# Fitting a nanobody to prefoldin subunit 2

A surface that mixes charged groups, greasy side chains and exposed backbone poses a chemical problem. Burying hydrocarbon is favorable, but every polar group stripped of water needs a new partner. The site studied here, on prefoldin subunit 2 from Ditrysia, presents this mixture where helices meet β-strands, and the binder is a 113-residue nanobody. The structures and binding effects described are plausible, but all are computed rather than measured.

Target sequence: MSQKASTKNPKAKTSEEIFTGFQALRGEQRQLANKISELEMDLNEHKIVIETLRGVDKTRKCFRMVGGVLVERTVAEVLPELESNCEQLPKALKALEEQLSKKGREINEYIECHDIRLQRVDQPPAEAAPEQPSKSNVLVASG

Starting nanobody: DVQLQASGGGSVQAGGSLRLSCVASQNISRSNGLGWYRQVPGSQRERVALIALNIILYAGSVEGRFTISRDNAKNSIYLQMNNLKPEDSAVYYCRAYLGGSYWGQGTQVTVSS

Modelled complex:
Amino acid sequence: MSQKASTKNPKAKTSEEIFTGFQALRGEQRQLANKISELEMDLNEHKIVIETLRGVDKTRKCFRMVGGVLVERTVAEVLPELESNCEQLPKALKALEEQLSKKGREINEYIECHDIRLQRVDQPPAEAAPEQPSKSNVLVASG
Amino acid sequence: DVQLQASGGGSVQAGGSLRLSCVASQNISRSNGLGWYRQVPGSQRERVALIALNIILYAGSVEGRFTISRDNAKNSIYLQMNNLKPEDSAVYYCRAYLGGSYWGQGTQVTVSS
């Protein structure tokens, strides 16, 4: 007989499973948003430094902090690296923004599916069907 | 708005040292850039030091003598000024980029020969 798991009964997910799934999706959404924010700050810092270094003689010294140690460089050595990073950061941001958009749609679909299931009250089976345990408690998502 | 409070200026003889401090009213750990500038009346404000992207840049006139640093736990930016020269006399301003550009009120440094 079905125990607490009831996974043999092809029915909808429990309310707890629905809530847990929603929280997982929201968590993933938050992680994506945080990463985007981090990269936007990184991009802004690149723009500030690049603008500054472009106005300075290329032989001028600058220092890079690497693992707590200051490493002496020249503007000529650093500027191309920063310009390359600055070119790549918008591409990474675009990819993350697309993932965030997809996650948002996934969350909306999850909400609609949840609302549809909560609004529908299936009749209890008049009796245990003589045949199959209905393993296909398939959530019919419209959308 | 971010408020920046600069302090630590004063009078010192040439060859002396001063340490400037700048305390921000908000968290600076994710700033886009932090800097110190100076201005003599009648002149444009000059960048003395910049820290951003783990890169530090100094004006040529102060290289080797000044050190910029930050303490994120105290929301503070510092400028250690060694071997001061009369030419270093100016009002020193801290600057922070935190979604926008913000300036401290300035602290006077006077170096006598």
């Amino acid at each position: 007989m079905s125990q607490k798991a009831s996974t043999k009964n092809p029915k909808a997910k429990t309310s707890e499973e629905i809530f847990t799934g929603f929280q997982a999706l929201r968590g993933e959404q938050r992680q994506l948003a945080n990463k985007i924010s981090e990269l936007e700050m990184d991009l802004n810092e690149h723009k500030i430094v690049i603008e500054t270094l472009r106005g300075v003689d290329k032989t001028r010294k600058c220092f890079r902090m690497v693992g707590g140690v200051l490493v002496e460089r020249t503007v000529a050595e650093v500027l191309p690296e920063l310009e390359s990073n600055c070119e790549q950061l918008p591409k990474a941001l675009k990819a993350l923004e697309e993932q965030l958009s997809k996650k948002g749609r996934e969350i909306n679909e999850y909400i609609e599916c949840h609302d549809i299931r909560l609004q529908r009250v299936d009749q209890p089976p008049a009796e245990a069907a003589p045949e199959q345990p209905s393993k296909s408690n398939v959530l019919v998502a419209s959308g | 708005d971010v408020q920046l409070q600069a302090s630590g200026g004063g009078s010192v003889q040439a060859g002396g040292s001063l340490r400037l401090s700048c305390v921000a009213s908000q968290n600076i750990s994710r700033s886009n850039g932090l800097g110190w500038y100076r201005q003599v009346p009648g002149s444009q404000r000059e960048r003395v030091a910049l820290i951003a992207l783990n890169i530090i840049l100094y004006a040529g006139s102060v290289e080797g003598r000044f050190t910029i640093s930050r303490d994120n736990a105290k929301n503070s930016i510092y400028l250690q000024m060694n071997n001061l020269k009369p030419e270093d006399s100016a009002v020193y301003y801290c600057r922070a980029y935190l979604g926008g550009s913000y300036w401290g009120q300035g602290t006077q440094v006077t170096v006598s020969s």

Numbering runs sequentially along each chain rather than by an antibody scheme, and residues are the binder's unless assigned to the target.

Initially, all three binding loops meet one target helix: Asn32 in CDR1, Leu53 in CDR2 and Tyr97 in CDR3 lie along the stretch from target Asn44 to Val49. In CDR2, Asn54 and Ile56 also hydrogen-bond, backbone to backbone, with target Met65 and Phe63. Each candidate is built on and compared with the baseline, the best design so far.

## Candidate 1: R30S+N32A+Y97I

Under R30S+N32A+Y97I, predicted affinity hardly moves, and the baseline stays. Position 30 loses its faint contact with target Glu38 and Met41, while Ala32 gives up packing against target Asn44 and only grazes Glu45. Ile97 covers target Ile48 as tyrosine does. The lost CDR1 contacts seem to be worth little.

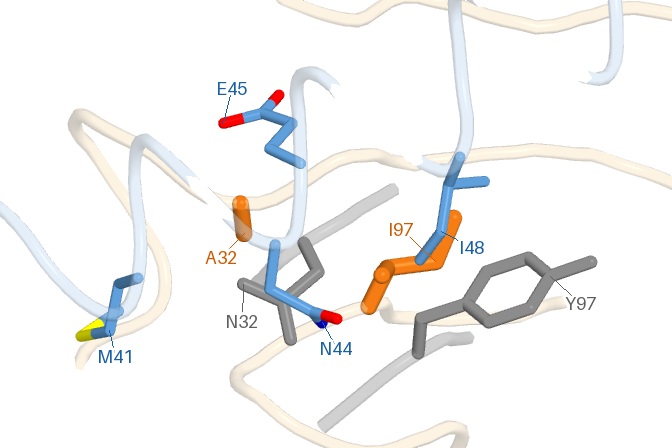
N32A and Y97I beside target Asn44, Glu45 and Ile48, with old side chains gray, new ones orange and target residues blue. In every panel, a dashed line is a polar contact in that particular model; the discussion ignores those that don't recur across predictions.

## Candidate 2: R30F+A52I+L53T

The computed verdict on R30F+A52I+L53T is reduced binding, and it is discarded. No reliable pose emerges, so only the old contacts offer clues. Threonine may cover target Glu45, His46 and Val49 less well than Leu53, and Ile52 may be too bulky where alanine already brushes target Val49.

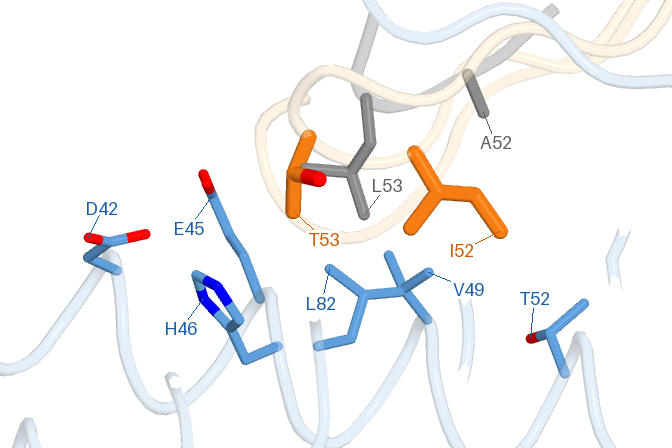
L53T and A52I near target Glu45, His46 and Val49.

## Candidate 3: I56S+Y58G

I56S+Y58G appears to impair modelled binding and is dropped. The binder cannot be placed with confidence. Gly58 removes the ring that rests on target Phe63. Serine could still make the backbone bond from position 56 to that residue, but it favors an extended strand less than isoleucine does, so both mutations may loosen this segment.

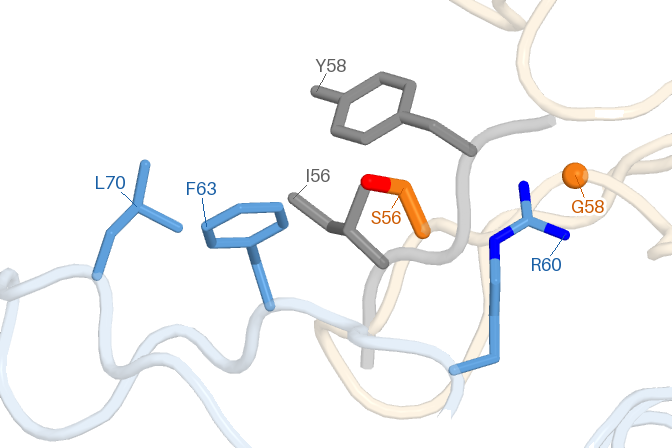
I56S and Y58G with target Arg60, Phe63 and Leu70.

## Candidate 4: R30P+N32V

The model suggests that R30P+N32V leaves affinity about where it was, so neither mutation is kept. Pro30 makes no lasting contact, and Val32 only skims target Glu45. Once again, the arginine's glancing contacts and the asparagine's packing look dispensable.

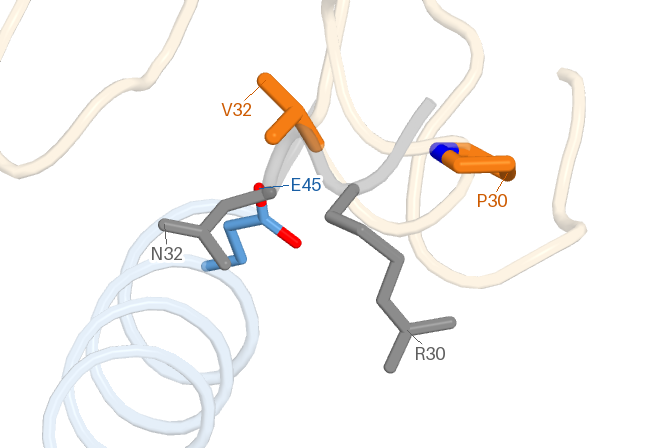
N32V and R30P near target Glu45, with the old binder laid onto the new pose.

## Candidate 5: G33P+A52G

Relative to the baseline, G33P+A52G makes the predicted interaction much stronger, and both mutations carry forward. Where Gly33 only brushes target Glu45, Pro33 presses against target Glu45, Ile48 and Val49. Gly52 stays in light contact with the helix, and binder Leu53 now reaches target Leu82.

Proline supplies a compact hydrocarbon ring and restricts the backbone, which plausibly suits this largely nonpolar patch. Removing the methyl group at 52 may let CDR2 settle closer. This comparison cannot divide the credit between them.

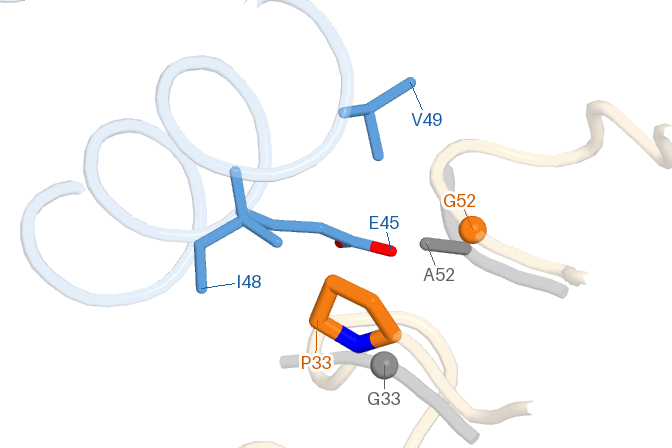
G33P and A52G beside target Glu45, Ile48 and Val49.

## Candidate 6: G52D+L57I

Under G52D+L57I, predicted affinity falls steeply, and the baseline holds. With no dependable pose, the cause is uncertain. Aspartate at 52 would put a negative charge beside target Glu45 and the nonpolar Val49, an unfavorable setting. L57I is chemically milder, reshaping a side chain that lightly touches target residues including Thr52, Val56 and Cys62.

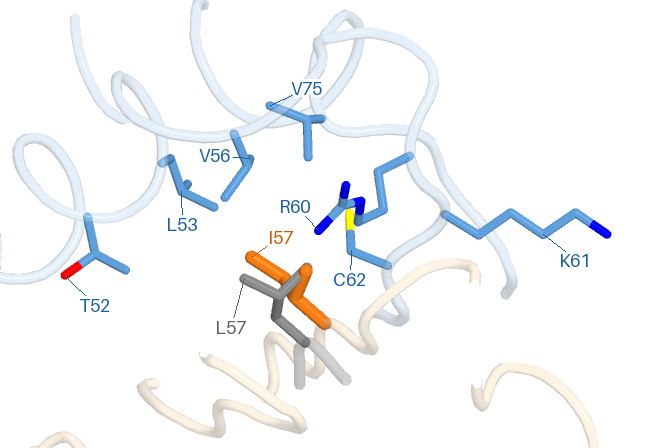
L57I among target Thr52, Leu53, Val56 and Cys62.

## Candidate 7: S31N+P33S+N54G

The predicted verdict on S31N+P33S+N54G is essentially unchanged binding, so it is not adopted. Ser33 trades proline's packing for hydrogen bonds to target Glu45, which Asn31 only grazes. Gly54 keeps the backbone bond to target Met65 but no longer packs against it. Ile56 gains target Leu70, while binder Leu53 loses target Leu82 and a backbone hydrogen bond to target Glu45. Gains and losses may be cancelling.

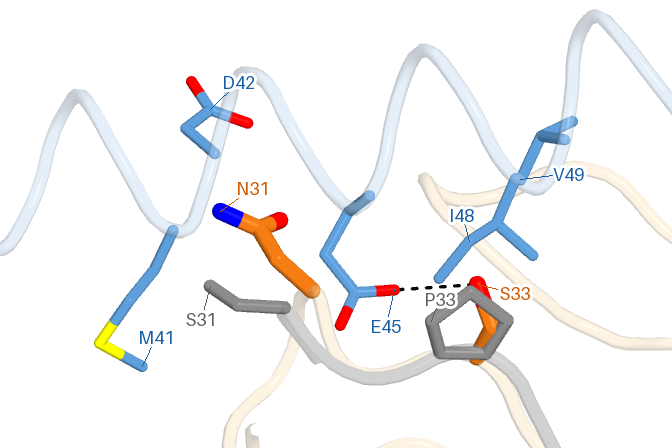
P33S and S31N near target Met41, Glu45, Ile48 and Val49.

## Candidate 8: P33G+L53F+I55V

P33G+L53F+I55V appears to impair predicted binding severely and is set aside. No trustworthy pose is found. Gly33 removes the ring that sits on the helix, Phe53 may be too large for leucine's place by target His46 and Val49, and Val55 shortens a side chain touching target Cys62, Val78 and Leu82. Any of these could contribute.

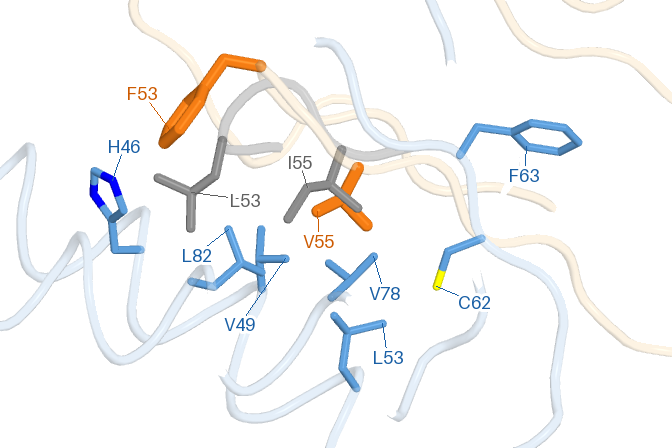
I55V and L53F with target His46, Val49, Val78 and Leu82.

## Candidate 9: G52V+I56A

The model suggests that G52V+I56A leaves affinity far lower than before, and the baseline stands. The pose is again uncertain. Valine carries no charge, so any harm at 52 would more likely come from bulk or backbone strain beside target Val49. Alanine at 56 may also weaken the strand that pairs with target Phe63.

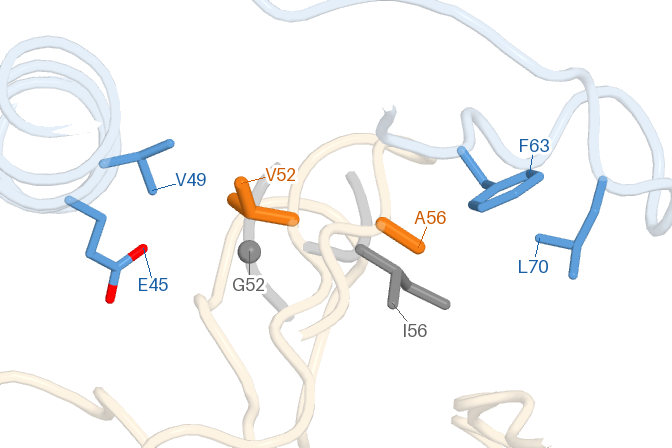
I56A and G52V with target Glu45, Val49, Phe63 and Leu70.

## Candidate 10: L53M+L57T

Relative to the baseline, L53M+L57T makes the computed interaction much weaker, and it is rejected. Met53 retains packing against target Glu45, His46 and Val49, but loses target Leu82 and the backbone bond to Glu45. Thr57 rests against the target's Leu53, and binder Ser31 and Asn32 gain hydrogen bonds to target Glu45. These contacts do not readily explain so large a loss, although methionine's flexibility and threonine's polarity may both cost something.

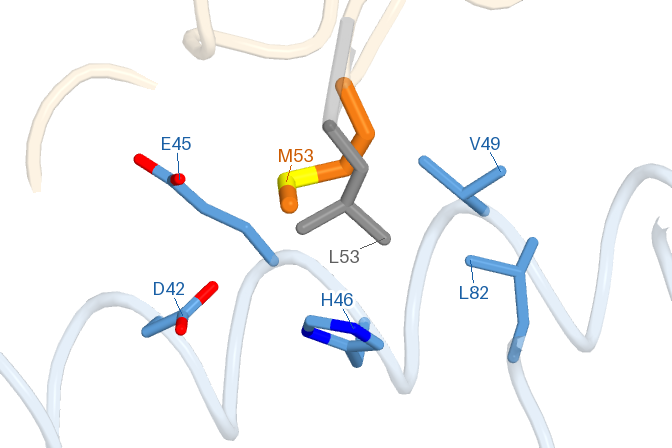
L53M beside target Glu45, His46, Val49 and Leu82.

## Candidate 11: P33R+L53E+I56L

Under P33R+L53E+I56L, expected affinity drops sharply, and nothing is retained. The model settles on no convincing arrangement. Arg33 and Glu53 replace hydrocarbon around target Val49 with charges that are costly to bury, and Glu53 may also repel target Glu45. The part played by Leu56 cannot be separated.

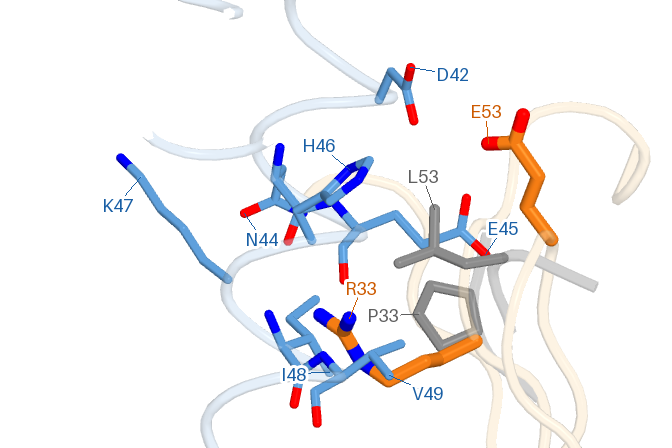
L53E and P33R near target Glu45, His46, Ile48 and Val49, with the variant laid onto the earlier design's pose.

## Candidate 12: S31N+P33S+G52A

The modelled verdict on S31N+P33S+G52A is greatly reduced binding, leaving the baseline in place. Ser33 merely grazes target Ile48, with neither proline's packing nor the hydrogen bonds seen in candidate 7, and binder Leu53 loses target Leu82. Compared with candidate 7, this design has Ala52 and lacks Gly54. The methyl group may hold the loops off the helix, but either difference could matter.

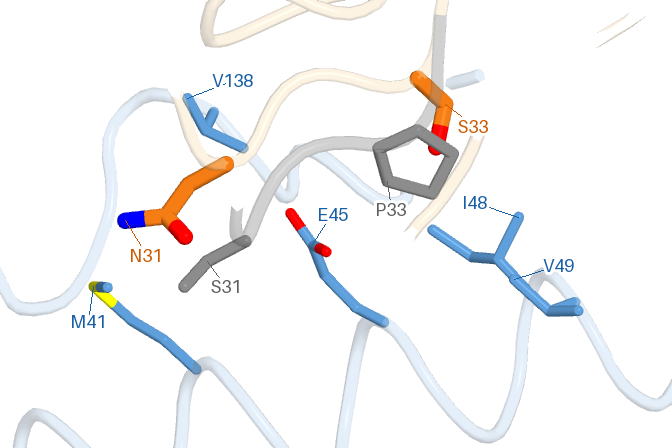
P33S and S31N with target Met41, Glu45, Ile48 and Val49.

## Candidate 13: S31N+N54G

S31N+N54G appears to improve predicted binding and becomes the baseline. Asn31 loses a faint contact with target Met41, and Gly54 sheds its packing against target Met65 while preserving the backbone bond. Asn32 gains a hydrogen bond to target Glu45 and Ile56 reaches target Leu70, although binder Leu53 loses its bond to target Glu45 and its contact with Leu82. Glycine may ease the turn into the paired strand.

Candidate 7 differs only in having Ser33, so in this setting the predictions prefer proline to a hydrogen-bonding serine.

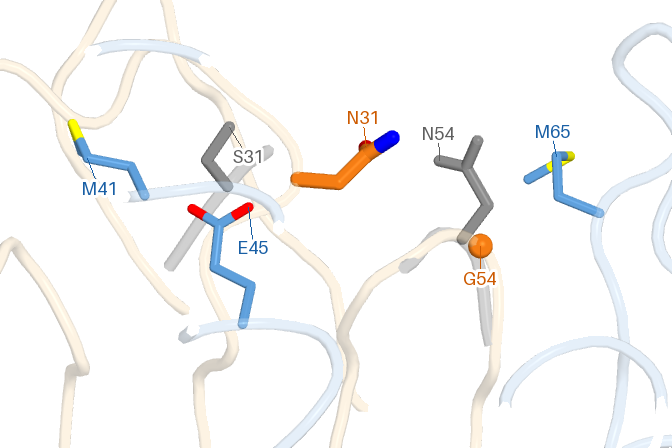
N54G and S31N with target Met41, Glu45 and Met65.

## Candidate 14: I28L+N32A+L53I

The model suggests that I28L+N32A+L53I leaves affinity higher than before, and all three mutations are kept. Ile53 holds leucine's helix contacts and regains target Leu82. Ala32 gives up the hydrogen bond to target Glu45, but Ser29 forms one, and Ile55 exchanges target Cys62 for Val49. A better fit of the β-branched Ile53 is a reasonable explanation, though it is not isolated. Leu28 has no stable target contact, so any effect there is probably indirect.

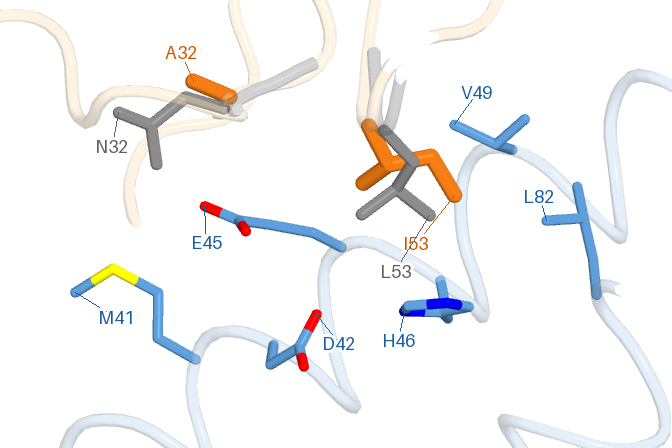
L53I and N32A near target Glu45, His46, Val49 and Leu82.

## Candidate 15: A32P+P33D+I56N

Relative to the baseline, A32P+P33D+I56N makes the predicted interaction far weaker, and it is discarded. The binder adopts a different pose, with Pro32 against target Arg26 and Arg30 and Asp33 forming salt bridges to both. Asn56 loses target Phe63 and Leu70. Exposed salt bridges compete with water and probably cannot replace the lost packing and strand pairing.

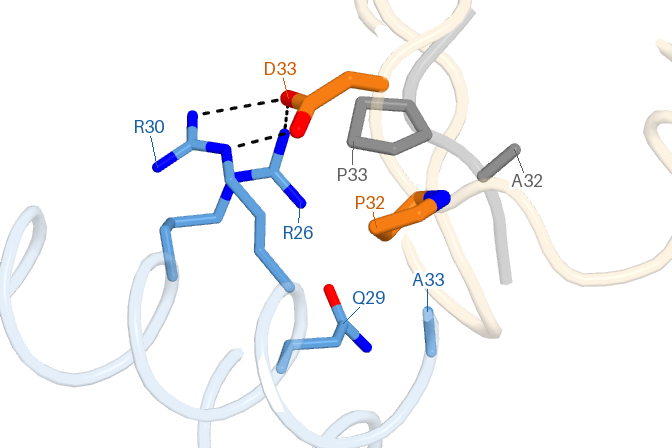
P33D and A32P near target Arg26 and Arg30, with the old binder laid onto the new pose.

## Candidate 16: G52S+Y58P+Y97H

Under G52S+Y58P+Y97H, computed affinity moves far downward, and the baseline remains. Pro58 preserves the contacts with target Arg60 and Phe63, while His97 keeps target Ile48 but loses Asn44. Ser52 touches the helix only lightly, yet Pro33 and Ile55 both lose their packing against target Val49, and Ile53 loses target Glu45. This fits a side chain at 52 wedging the surfaces apart, though the other mutations may contribute.

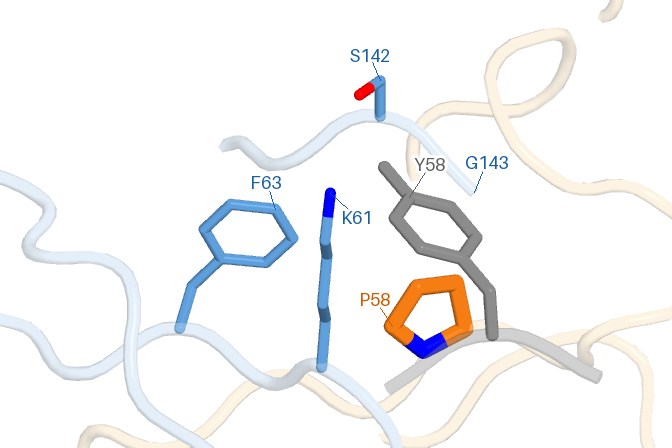
Y58P beside target Lys61 and Phe63.

## Candidate 17: I55V+I56V

The predicted verdict on I55V+I56V is roughly unchanged binding, so the isoleucines stay. Val55 keeps target Val49 and Val78 and exchanges Arg64 for Leu82. Val56 retains the backbone bond and the packing against target Phe63 and Leu70. Valine is also nonpolar and β-branched, which seems sufficient here.

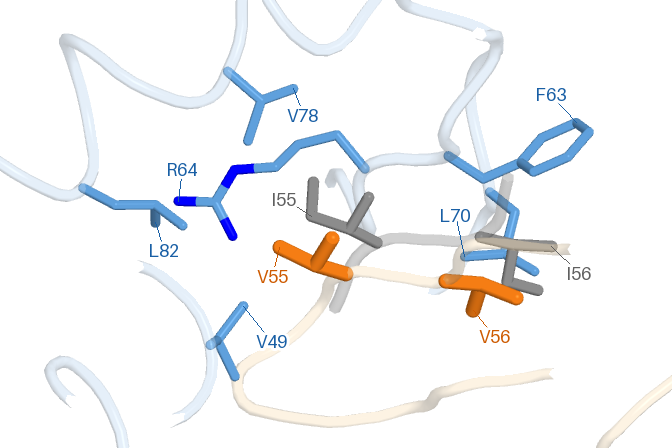
I55V and I56V among target Val49, Phe63, Leu70, Val78 and Leu82.

## What this target asks of a binder

The best design is candidate 14, which carries I28L+S31N+N32A+G33P+A52G+L53I+N54G and is predicted to bind far better than the starting nanobody, with a confidently modelled interface.

Final sequence: DVQLQASGGGSVQAGGSLRLSCVASQNLSRNAPLGWYRQVPGSQRERVALIGIGIILYAGSVEGRFTISRDNAKNSIYLQMNNLKPEDSAVYYCRAYLGGSYWGQGTQVTVSS

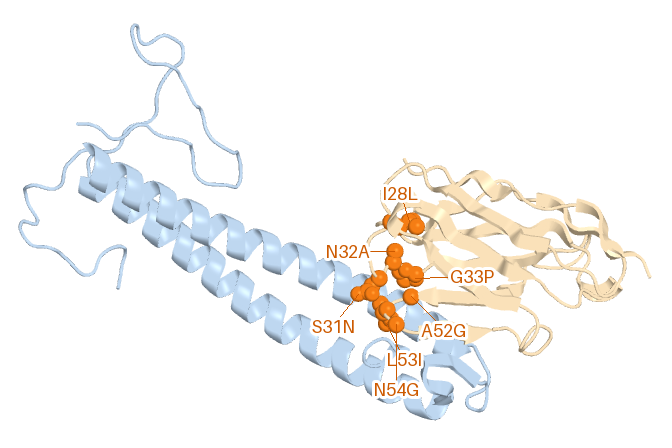
The whole final complex, with the target pale blue, the binder pale orange and side chains that differ from the start as orange spheres.

Against the helix around target Glu45, Ile48 and Val49, the predictions favor close, compact packing: proline at 33, glycine at 52 and a branched aliphatic residue at 53. Every candidate that replaces Gly52 fares far worse, although each also carries other mutations. Ser29 gives target Glu45 a polar partner, and Tyr97 covers target Asn44 and Ile48.

Along the target's strand, they favor backbone bonds from positions 54 and 56 to target Met65 and Phe63, with glycine at 54 and isoleucine or valine at 55 and 56. Leu57 and Tyr58 extend this packing. From the framework, Arg47 and Leu50 meet target Thr52, and Glu63 forms a salt bridge with target Lys61, though no candidate tests these three positions.

Positions 30 and 32 look comparatively tolerant. The predictions argue against a side chain at 52, charges at 33 or 53, and small or polar residues at 56, and they give little reason to trade snug nonpolar packing for extra hydrogen bonds or salt bridges.